Interviewer: The target is a CENP-V/GFA domain-containing protein: MSETFEGDCQCGHCRYRIGGRSLALFACHCRECQKQSGSAFGMAFWIAPSQVELGLGELSSWTRETPTGRRMICDFCPECGTRLFHRQQGRTDLISIKPGTLDDTSALAPVAHIWLDSAQGWSRIGEECLQYPGNPEDFAPLFARWNEGREPAKPACGK

The starting design is a 65-residue minibinder: QSAIVRRLVREVYAEYEKYGLTPDEFLEYSERVVDENPLTPKERRELIGELMSLFMKLFGGGNDQ

Predicted starting complex, target first:
């Protein structure tokens, strides 16, 4: 089942329309995600397979090698710096949208919090969310929880 | 994890290996397997989660943020 997600950066220069199947929305409290977001945690909204349509503004990218030997491509607006997507090299069109850039965030609630061992101590995590001290060994529960919450009348997580 | 979920995941993997399914074909086949088997709501959720996890292992680049 394909869905459509639209959004932009803070200044509006980069707009996107992404089609595909949503797999999970979760928060990551690792130190890298704190730095990437400039916040207490980052969030990831995984779509696969994805079809990406960009407006007139061109993205800039920063690329790093991950511990697993893959290359992560981090897309951002060159005008305002807003991080929009993380993409990884592989055999699928998986894209991670930074969900704060979506036009409509009203129905989006994370199903999980990962890397809680490095979470800032004041953070409150809903008991209905899946909670992990580090990286999950298995993302299947996150995918299951997200798929259950895709029904419009029932949020998957949080208050 | 229920035995039916493990069996059905293995069956989807076997289909992938036999026919070299593309990502779209894998997802279409997975949806049929979920829909055509008499599953409890819990088993259905587990199967979907496991099939998406398998999908990510076969076609994805990993779980890095």
């Amino acid at each position: 089942m394909s869905e459509t997600f639209e959004g932009d950066c803070q200044c509006g220069h980069c707009r996107y329309r992404i089609g595909g199947r949503s797999l999970a929305l979760f928060a990551c409290h690792c130190r890298e995600c704190q730095k990437q977001s400039g916040s207490a945690f980052g969030m990831a909204f995984w779509i696969a397979p994805s079809q990406v349509e960009l407006g007139l503004g061109e993205l800039s990218s920063w690329t790093r090698e991950t511990p697993t030997g893959r290359r992560m491509i981090c897309d951002f607006c060159p005008e305002c710096g807003t991080r929009l997507f993380h993409r990884q090299q592989g055999r699928t069109d998986l894209i991670s949208i930074k969900p704060g850039t979506l036009d409509d965030t009203s129905a989006l609630a994370p199903v999980a919090h990962i890397w809680l061992d490095s979470a800032q101590g004041w953070s409150r995590i809903g008991e209905e969310c899946l909670q992990y001290p580090g990286n999950p060994e298995d993302f299947a529960p996150l995918f299951a929880r997200w798929n259950e919450g895709r029904e419009p009348a029932k949020p998957a997580c949080g208050k | 994890q229920s035995a039916i979920v493990r069996r059905l995941v293995r069956e989807v993997y076997a289909e992938y290996e036999k026919y070299g399914l593309t990502p779209d074909e894998f997802l279409e086949y997975s949806e049929r397997v979920v829909d055509e088997n008499p599953l409890t709501p819990k088993e259905r959720r587990e199967l979907i989660g496991e099939l998406m996890s398998l999908f990510m292992k076969l076609f994805g680049g990993g779980n890095d943020q």

How does it sit?

Designer: All structures and binding effects here are computed predictions, with no experimental measurement behind them. The binder's third helix lays M52, S53 and M56 against the target's F143. From its second helix, L27 meets the target's P49 and E31 forms a salt bridge with R21. Its C-terminal tail runs past the target's W46 toward F26, C28 and C33.

Interviewer: With that design as the parent, what does G62Y do?

Designer: The tail's G62 makes a backbone hydrogen bond to the target's Q88. Tyrosine leaves predicted binding about the same. It only grazes the target's W46, R70 and Q88, apparently finding nowhere to bury its ring, and the parent stays.

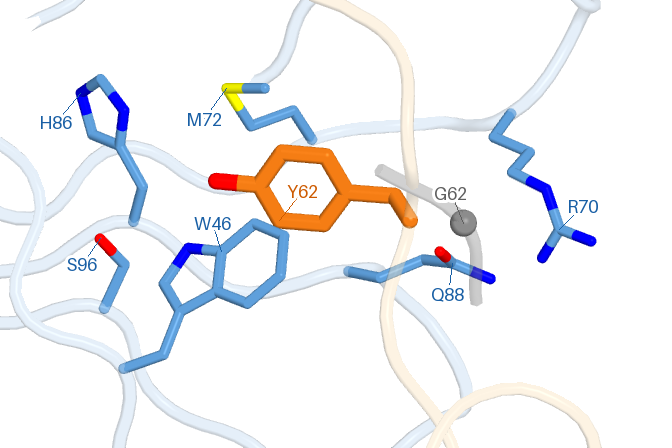
G62Y, with the old side chain in gray, the new one in orange and target residues including W46, R70 and Q88 in blue. These views use one predicted model apiece and draw its polar contacts as dashes; the description keeps to bonds found in a majority of the models.

Interviewer: And I48G/Q65K?

Designer: I48 rests on the target's N147, and Q65 on its F26, C28 and C33. The pair is predicted to diminish binding, and no reliable pose emerges. Glycine may loosen the third helix, or lysine's charge may suit the site poorly; their effects can't be separated.

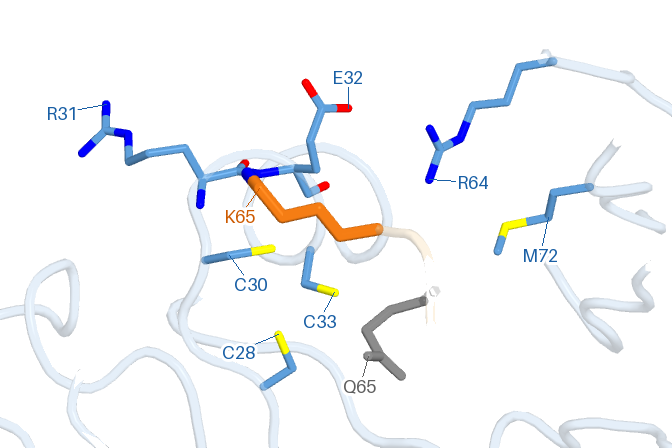
Q65K, overlaid on the parent's pose, near the target's C28, C33 and R64.

Interviewer: What about E31H/Q65I?

Designer: This replaces the acid paired with the target's R21, along with that same terminal glutamine. It is predicted to diminish binding, leaving the binder's placement uncertain. Losing the salt bridge or glutamine's polar amide might contribute.

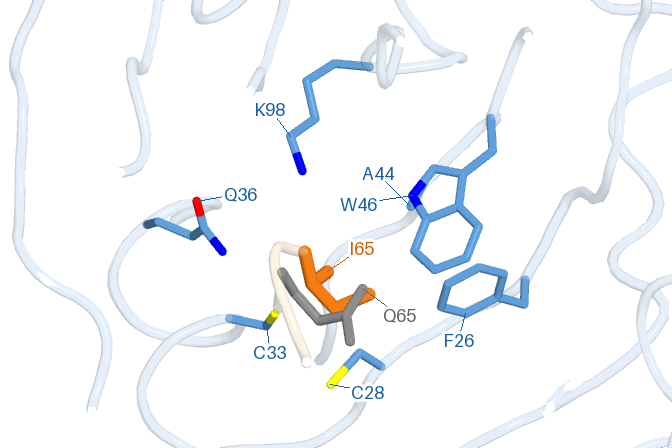
Q65I beside the target's F26, C28 and C33.

Interviewer: How does L27Y fare?

Designer: L27 touches the target's P49. Predicted binding is essentially unchanged with tyrosine, so leucine stays. The ring also reaches the target's R21 and A48 and hydrogen bonds to the A48 backbone, so extra contacts need not bring an advantage.

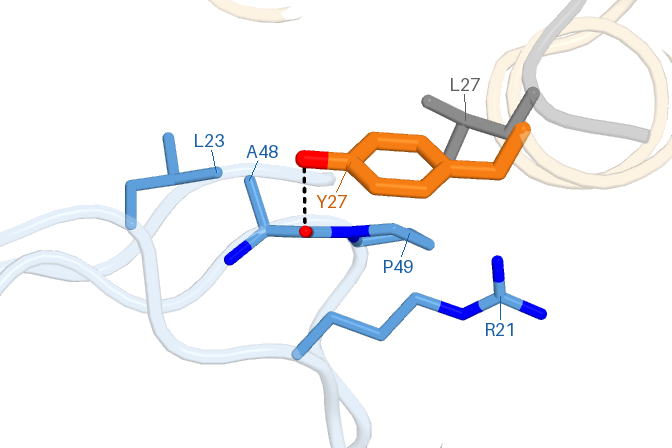
L27Y with the target's R21, A48 and P49.

Interviewer: And F59H, at the end of the third helix?

Designer: F59 shares a backbone-to-backbone hydrogen bond with the target's T92. Histidine makes little difference to predicted binding and isn't kept. It forms a backbone hydrogen bond to the target's R91 while the binder's L58 loses its own, plausibly an even trade.

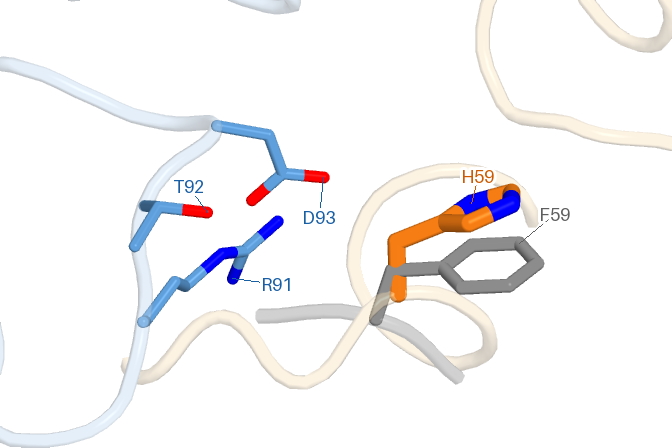
F59H near the target's R91, T92 and D93.

Interviewer: What happens with G49F/G61N?

Designer: G49 lightly brushes the target's A140, F143 and A144, and the G61 backbone bonds to its R70. This candidate is predicted to diminish binding and has no dependable pose. Phenylalanine may crowd the target's helix, or the tail may need glycine's flexibility.

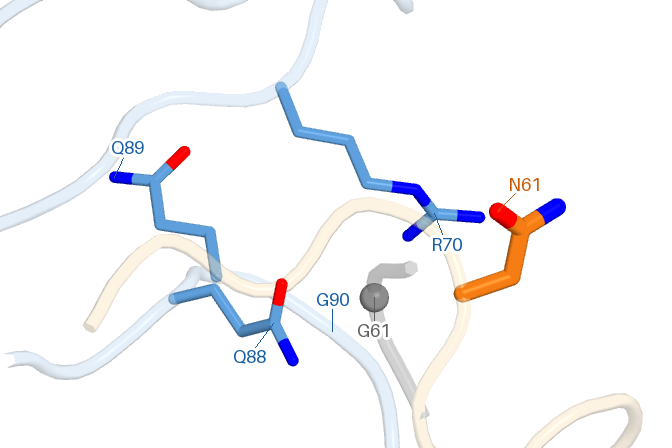
G61N, overlaid on the parent's pose, near the target's R70 and Q88.

Interviewer: And M52H/D64I?

Designer: M52 lies against the target's F143, while D64 hydrogen bonds to its T66 and T68. Together the changes are predicted to boost binding, and this becomes the parent. H52 keeps F143 and adds the target's L23. I64 sits in a different spot, among the target's W46, M72, R87, Q88, L94, I95 and S96, with backbone hydrogen bonds to W46 and S96. Next door, the binder's Q65 gains a backbone hydrogen bond to the target's K98. Burying isoleucine in this largely hydrophobic pocket is an attractive explanation, though neither change appears alone.

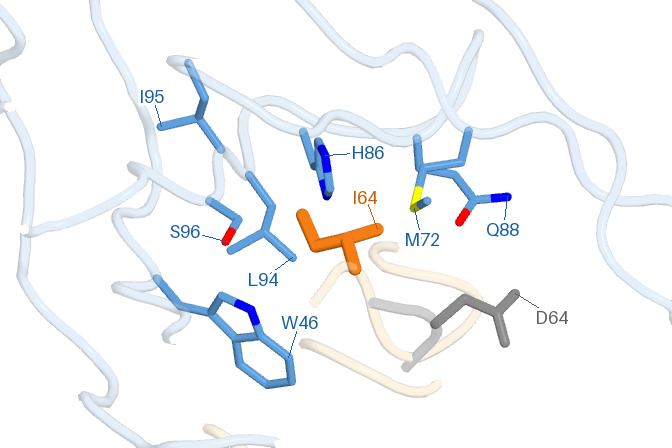
D64I among the target's W46, M72, L94 and S96.

Interviewer: On that parent, what does P23L do?

Designer: P23, in the second helix, has only glancing contact with the target's T92. Leucine is predicted to diminish binding, with no clear bound arrangement. So faint a contact doesn't explain it; proline's rigid backbone may help shape the start of the helix.

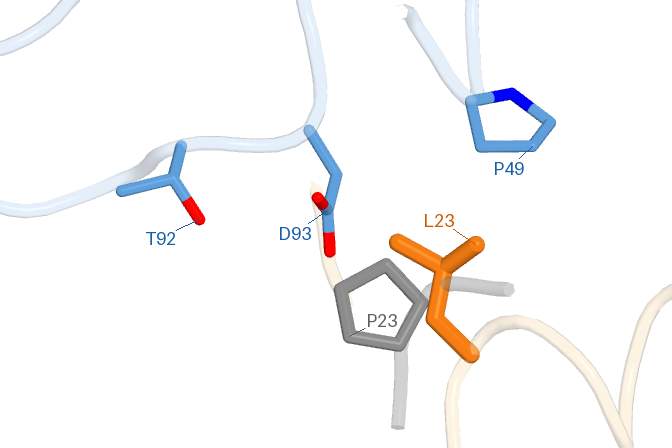
P23L near the target's P49, T92 and D93.

Interviewer: And R44L?

Designer: R44 leans on the target's P152. The change is predicted to diminish binding, and the new contacts can't be established. Perhaps leucine lacks the reach of arginine, or the binder needs the charge there.

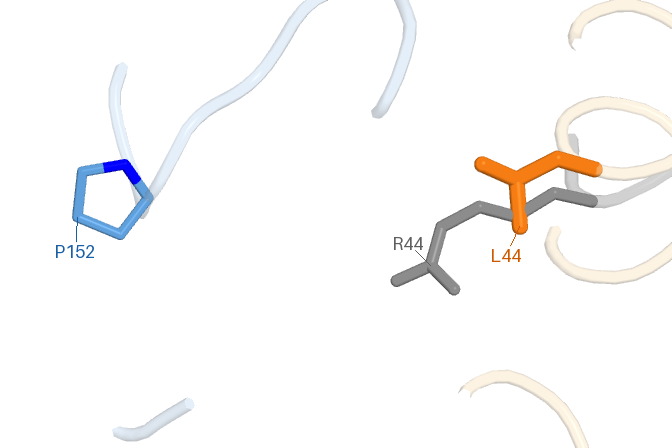
R44L beside the target's P152.

Interviewer: What about L27W?

Designer: In this parent, L27 contacts the target's R21, A48 and P49. Tryptophan is predicted to diminish binding and gives no trustworthy pose. Since tyrosine is tolerated in the starting design, the difficulty may be the bulk of the double ring.

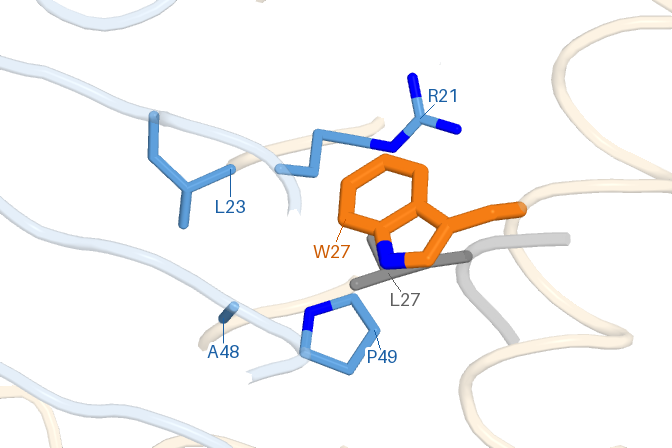
L27W with the target's R21, L23, A48 and P49.

Interviewer: How about E31Q?

Designer: E31 has its salt bridge to the target's R21 and now also bonds to the backbone of the target's M1. Predicted binding holds about level with glutamine, and the parent stays. Q31 still hydrogen bonds to R21, suggesting that a neutral polar partner is enough.

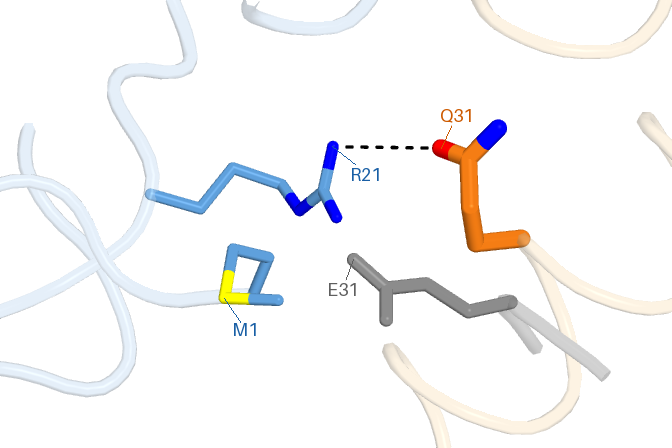
E31Q beside the target's M1 and R21.

Interviewer: And P38Q/F55I?

Designer: P38 sits in a loop with no lasting target contact, and F55 rests on the target's A48. This candidate is predicted to diminish binding sharply, with its placement unresolved. Isoleucine may fail to fill the ring's space, and losing proline may alter the loop. Either could be responsible.

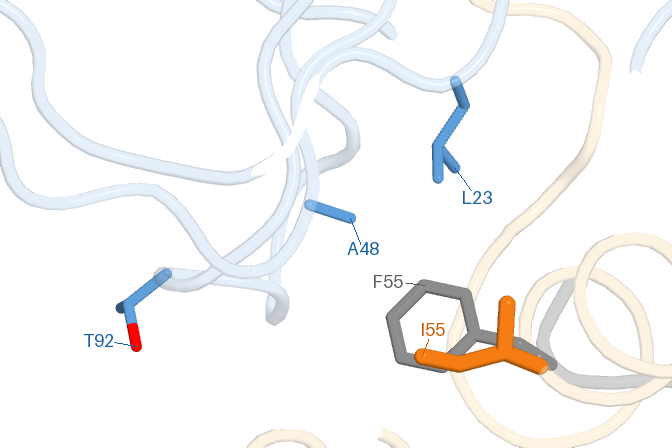
F55I near the target's L23, A48 and T92.

Interviewer: What does E31R do?

Designer: It reverses the charge of the glutamate facing the target's R21 and M1. That is predicted to diminish binding greatly, and no credible pose remains. Repulsion from R21 is the likely reason, which fits neutral glutamine being tolerated.

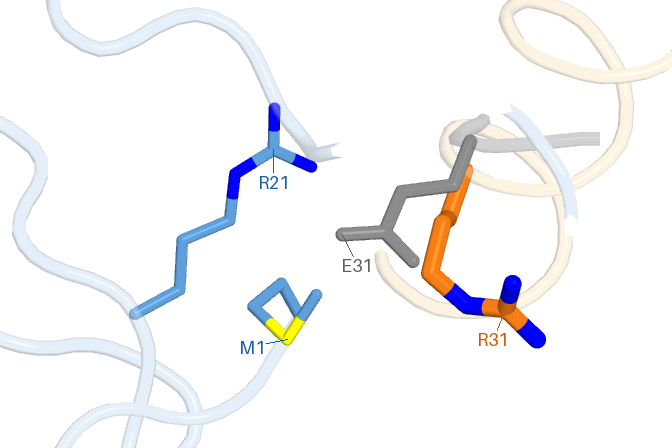
E31R with the target's M1 and R21.

Interviewer: And L27V?

Designer: This shortens the leucine lying against the target's R21, A48 and P49. Valine is predicted to diminish binding, leaving the contacts uncertain. It may not reach the patch, and branching close to the backbone suits helices less well. With tyrosine and tryptophan, it suggests a limited range of acceptable sizes.

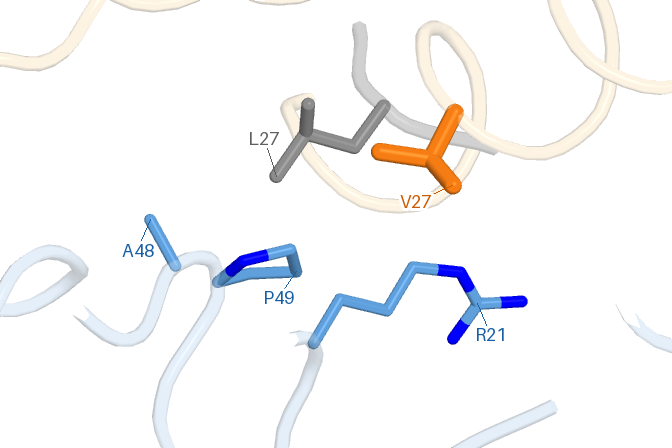
L27V near the target's R21, A48 and P49.

Interviewer: What about E31Q/L58W?

Designer: E31 engages the target's R21 and M1, whereas L58 just skims its R91. The combination is predicted to diminish binding severely, and the binder can't be placed reliably. E31Q alone is about neutral on this parent, so suspicion falls on tryptophan, alone or in combination. Its bulk might disrupt the binder's own packing.

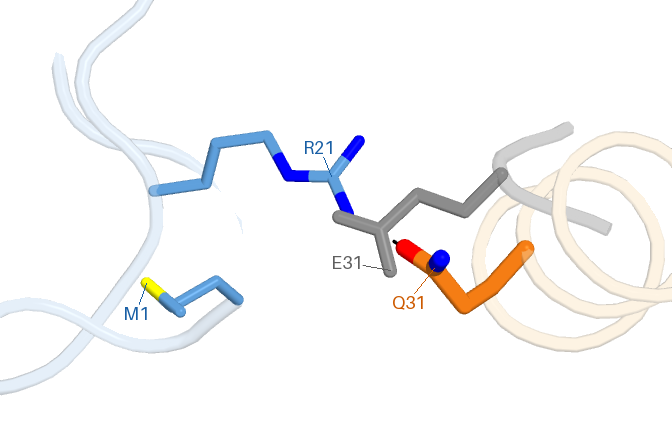
E31Q in this candidate, beside the target's M1 and R21.

Interviewer: And L27W/N63W?

Designer: L27 covers the patch around the target's P49, and N63 hydrogen bonds to the target's N135 and touches F139. The two tryptophans are predicted to diminish binding markedly, without a settled pose. The drop exceeds that for L27W alone, suggesting an added cost from replacing a small polar tail residue with a large ring.

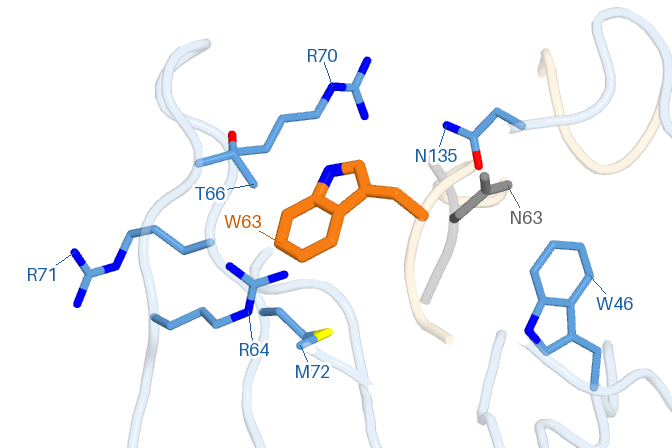
N63W near the target's W46, M72 and N135.

Interviewer: What happens with F55Y?

Designer: F55 sits against the target's A48. Adding a hydroxyl is predicted to boost binding strongly, and this candidate becomes the parent. Y55 keeps A48, reaches the target's L23 and hydrogen bonds to the backbone of its D93. Probably the ring preserves the hydrophobic fit while the hydroxyl anchors it. Elsewhere, the binder's D24 gains a salt bridge with the target's R21 and F59 meets D93, although L27 and Q65 lose contact with the target's P49 and I114, respectively.

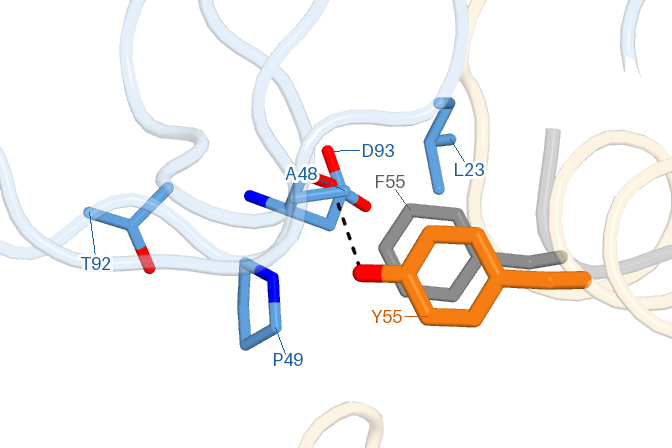
F55Y with the target's L23, A48 and D93.

Interviewer: And H52Y/M56V?

Designer: H52 touches the target's L23 and F143, and M56 its W46, L94 and F143. The pair is predicted to boost binding and is carried forward. Y52 has the same partners as histidine, while V56 keeps L94 and F143 but gives up W46. In the tail, Q65 regains the target's I114 and hydrogen bonds to its N135. A larger ring and a smaller neighbor one helical turn away may fit better around F143, but neither can take the credit alone.

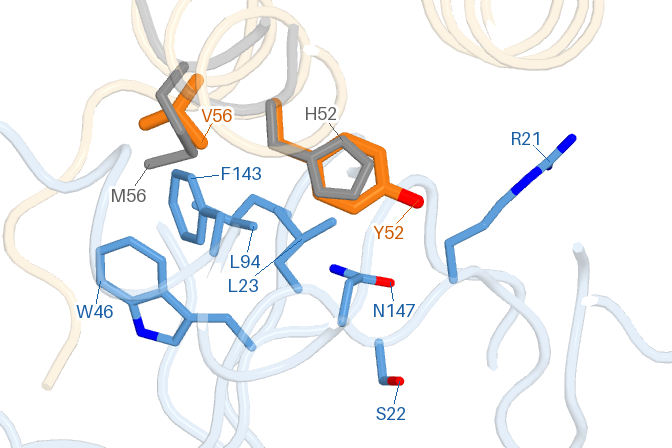
H52Y/M56V among the target's L23, W46, L94 and F143.

Interviewer: Which candidate ranks highest overall?

Designer: The one carrying M52Y/F55Y/M56V/D64I. Relative to the start, these changes are predicted to boost binding greatly, and the interface is modelled with confidence. Its sequence is: QSAIVRRLVREVYAEYEKYGLTPDEFLEYSERVVDENPLTPKERRELIGELYSLYVKLFGGGNIQ

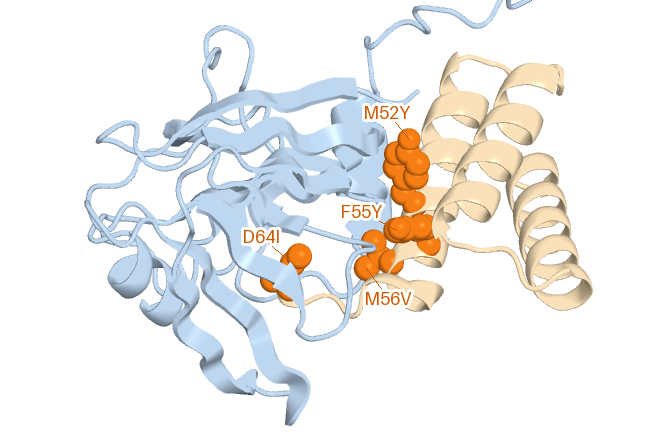
The whole final complex, with the target in pale blue, the binder in pale orange and side chains that differ from the start as orange spheres.

Interviewer: So what does this target want from a binder?

Designer: The predictions favor a third helix with a largely hydrophobic face toward the target's L23, A48, L94 and F143. The clearest single preference is tyrosine at binder position 55, bonding to the target's D93 backbone. Tyrosine at 52 with valine at 56 is favored as a pair. In the tail, the favored arrangement has hydrophobic I64 in the pocket by the target's W46, M72 and L94, and polar Q65 bonding to its K98 and N135, though that evidence also comes from paired changes. On the second helix, position 31 suits glutamate or glutamine opposite the target's R21, and 27 suits leucine, with tyrosine tolerated in the starting design.

The predictions disfavor arginine at binder position 31, valine or tryptophan at 27, and leucine in place of P23 or R44. Less directly, they argue against large rings at 49, 58 and 63.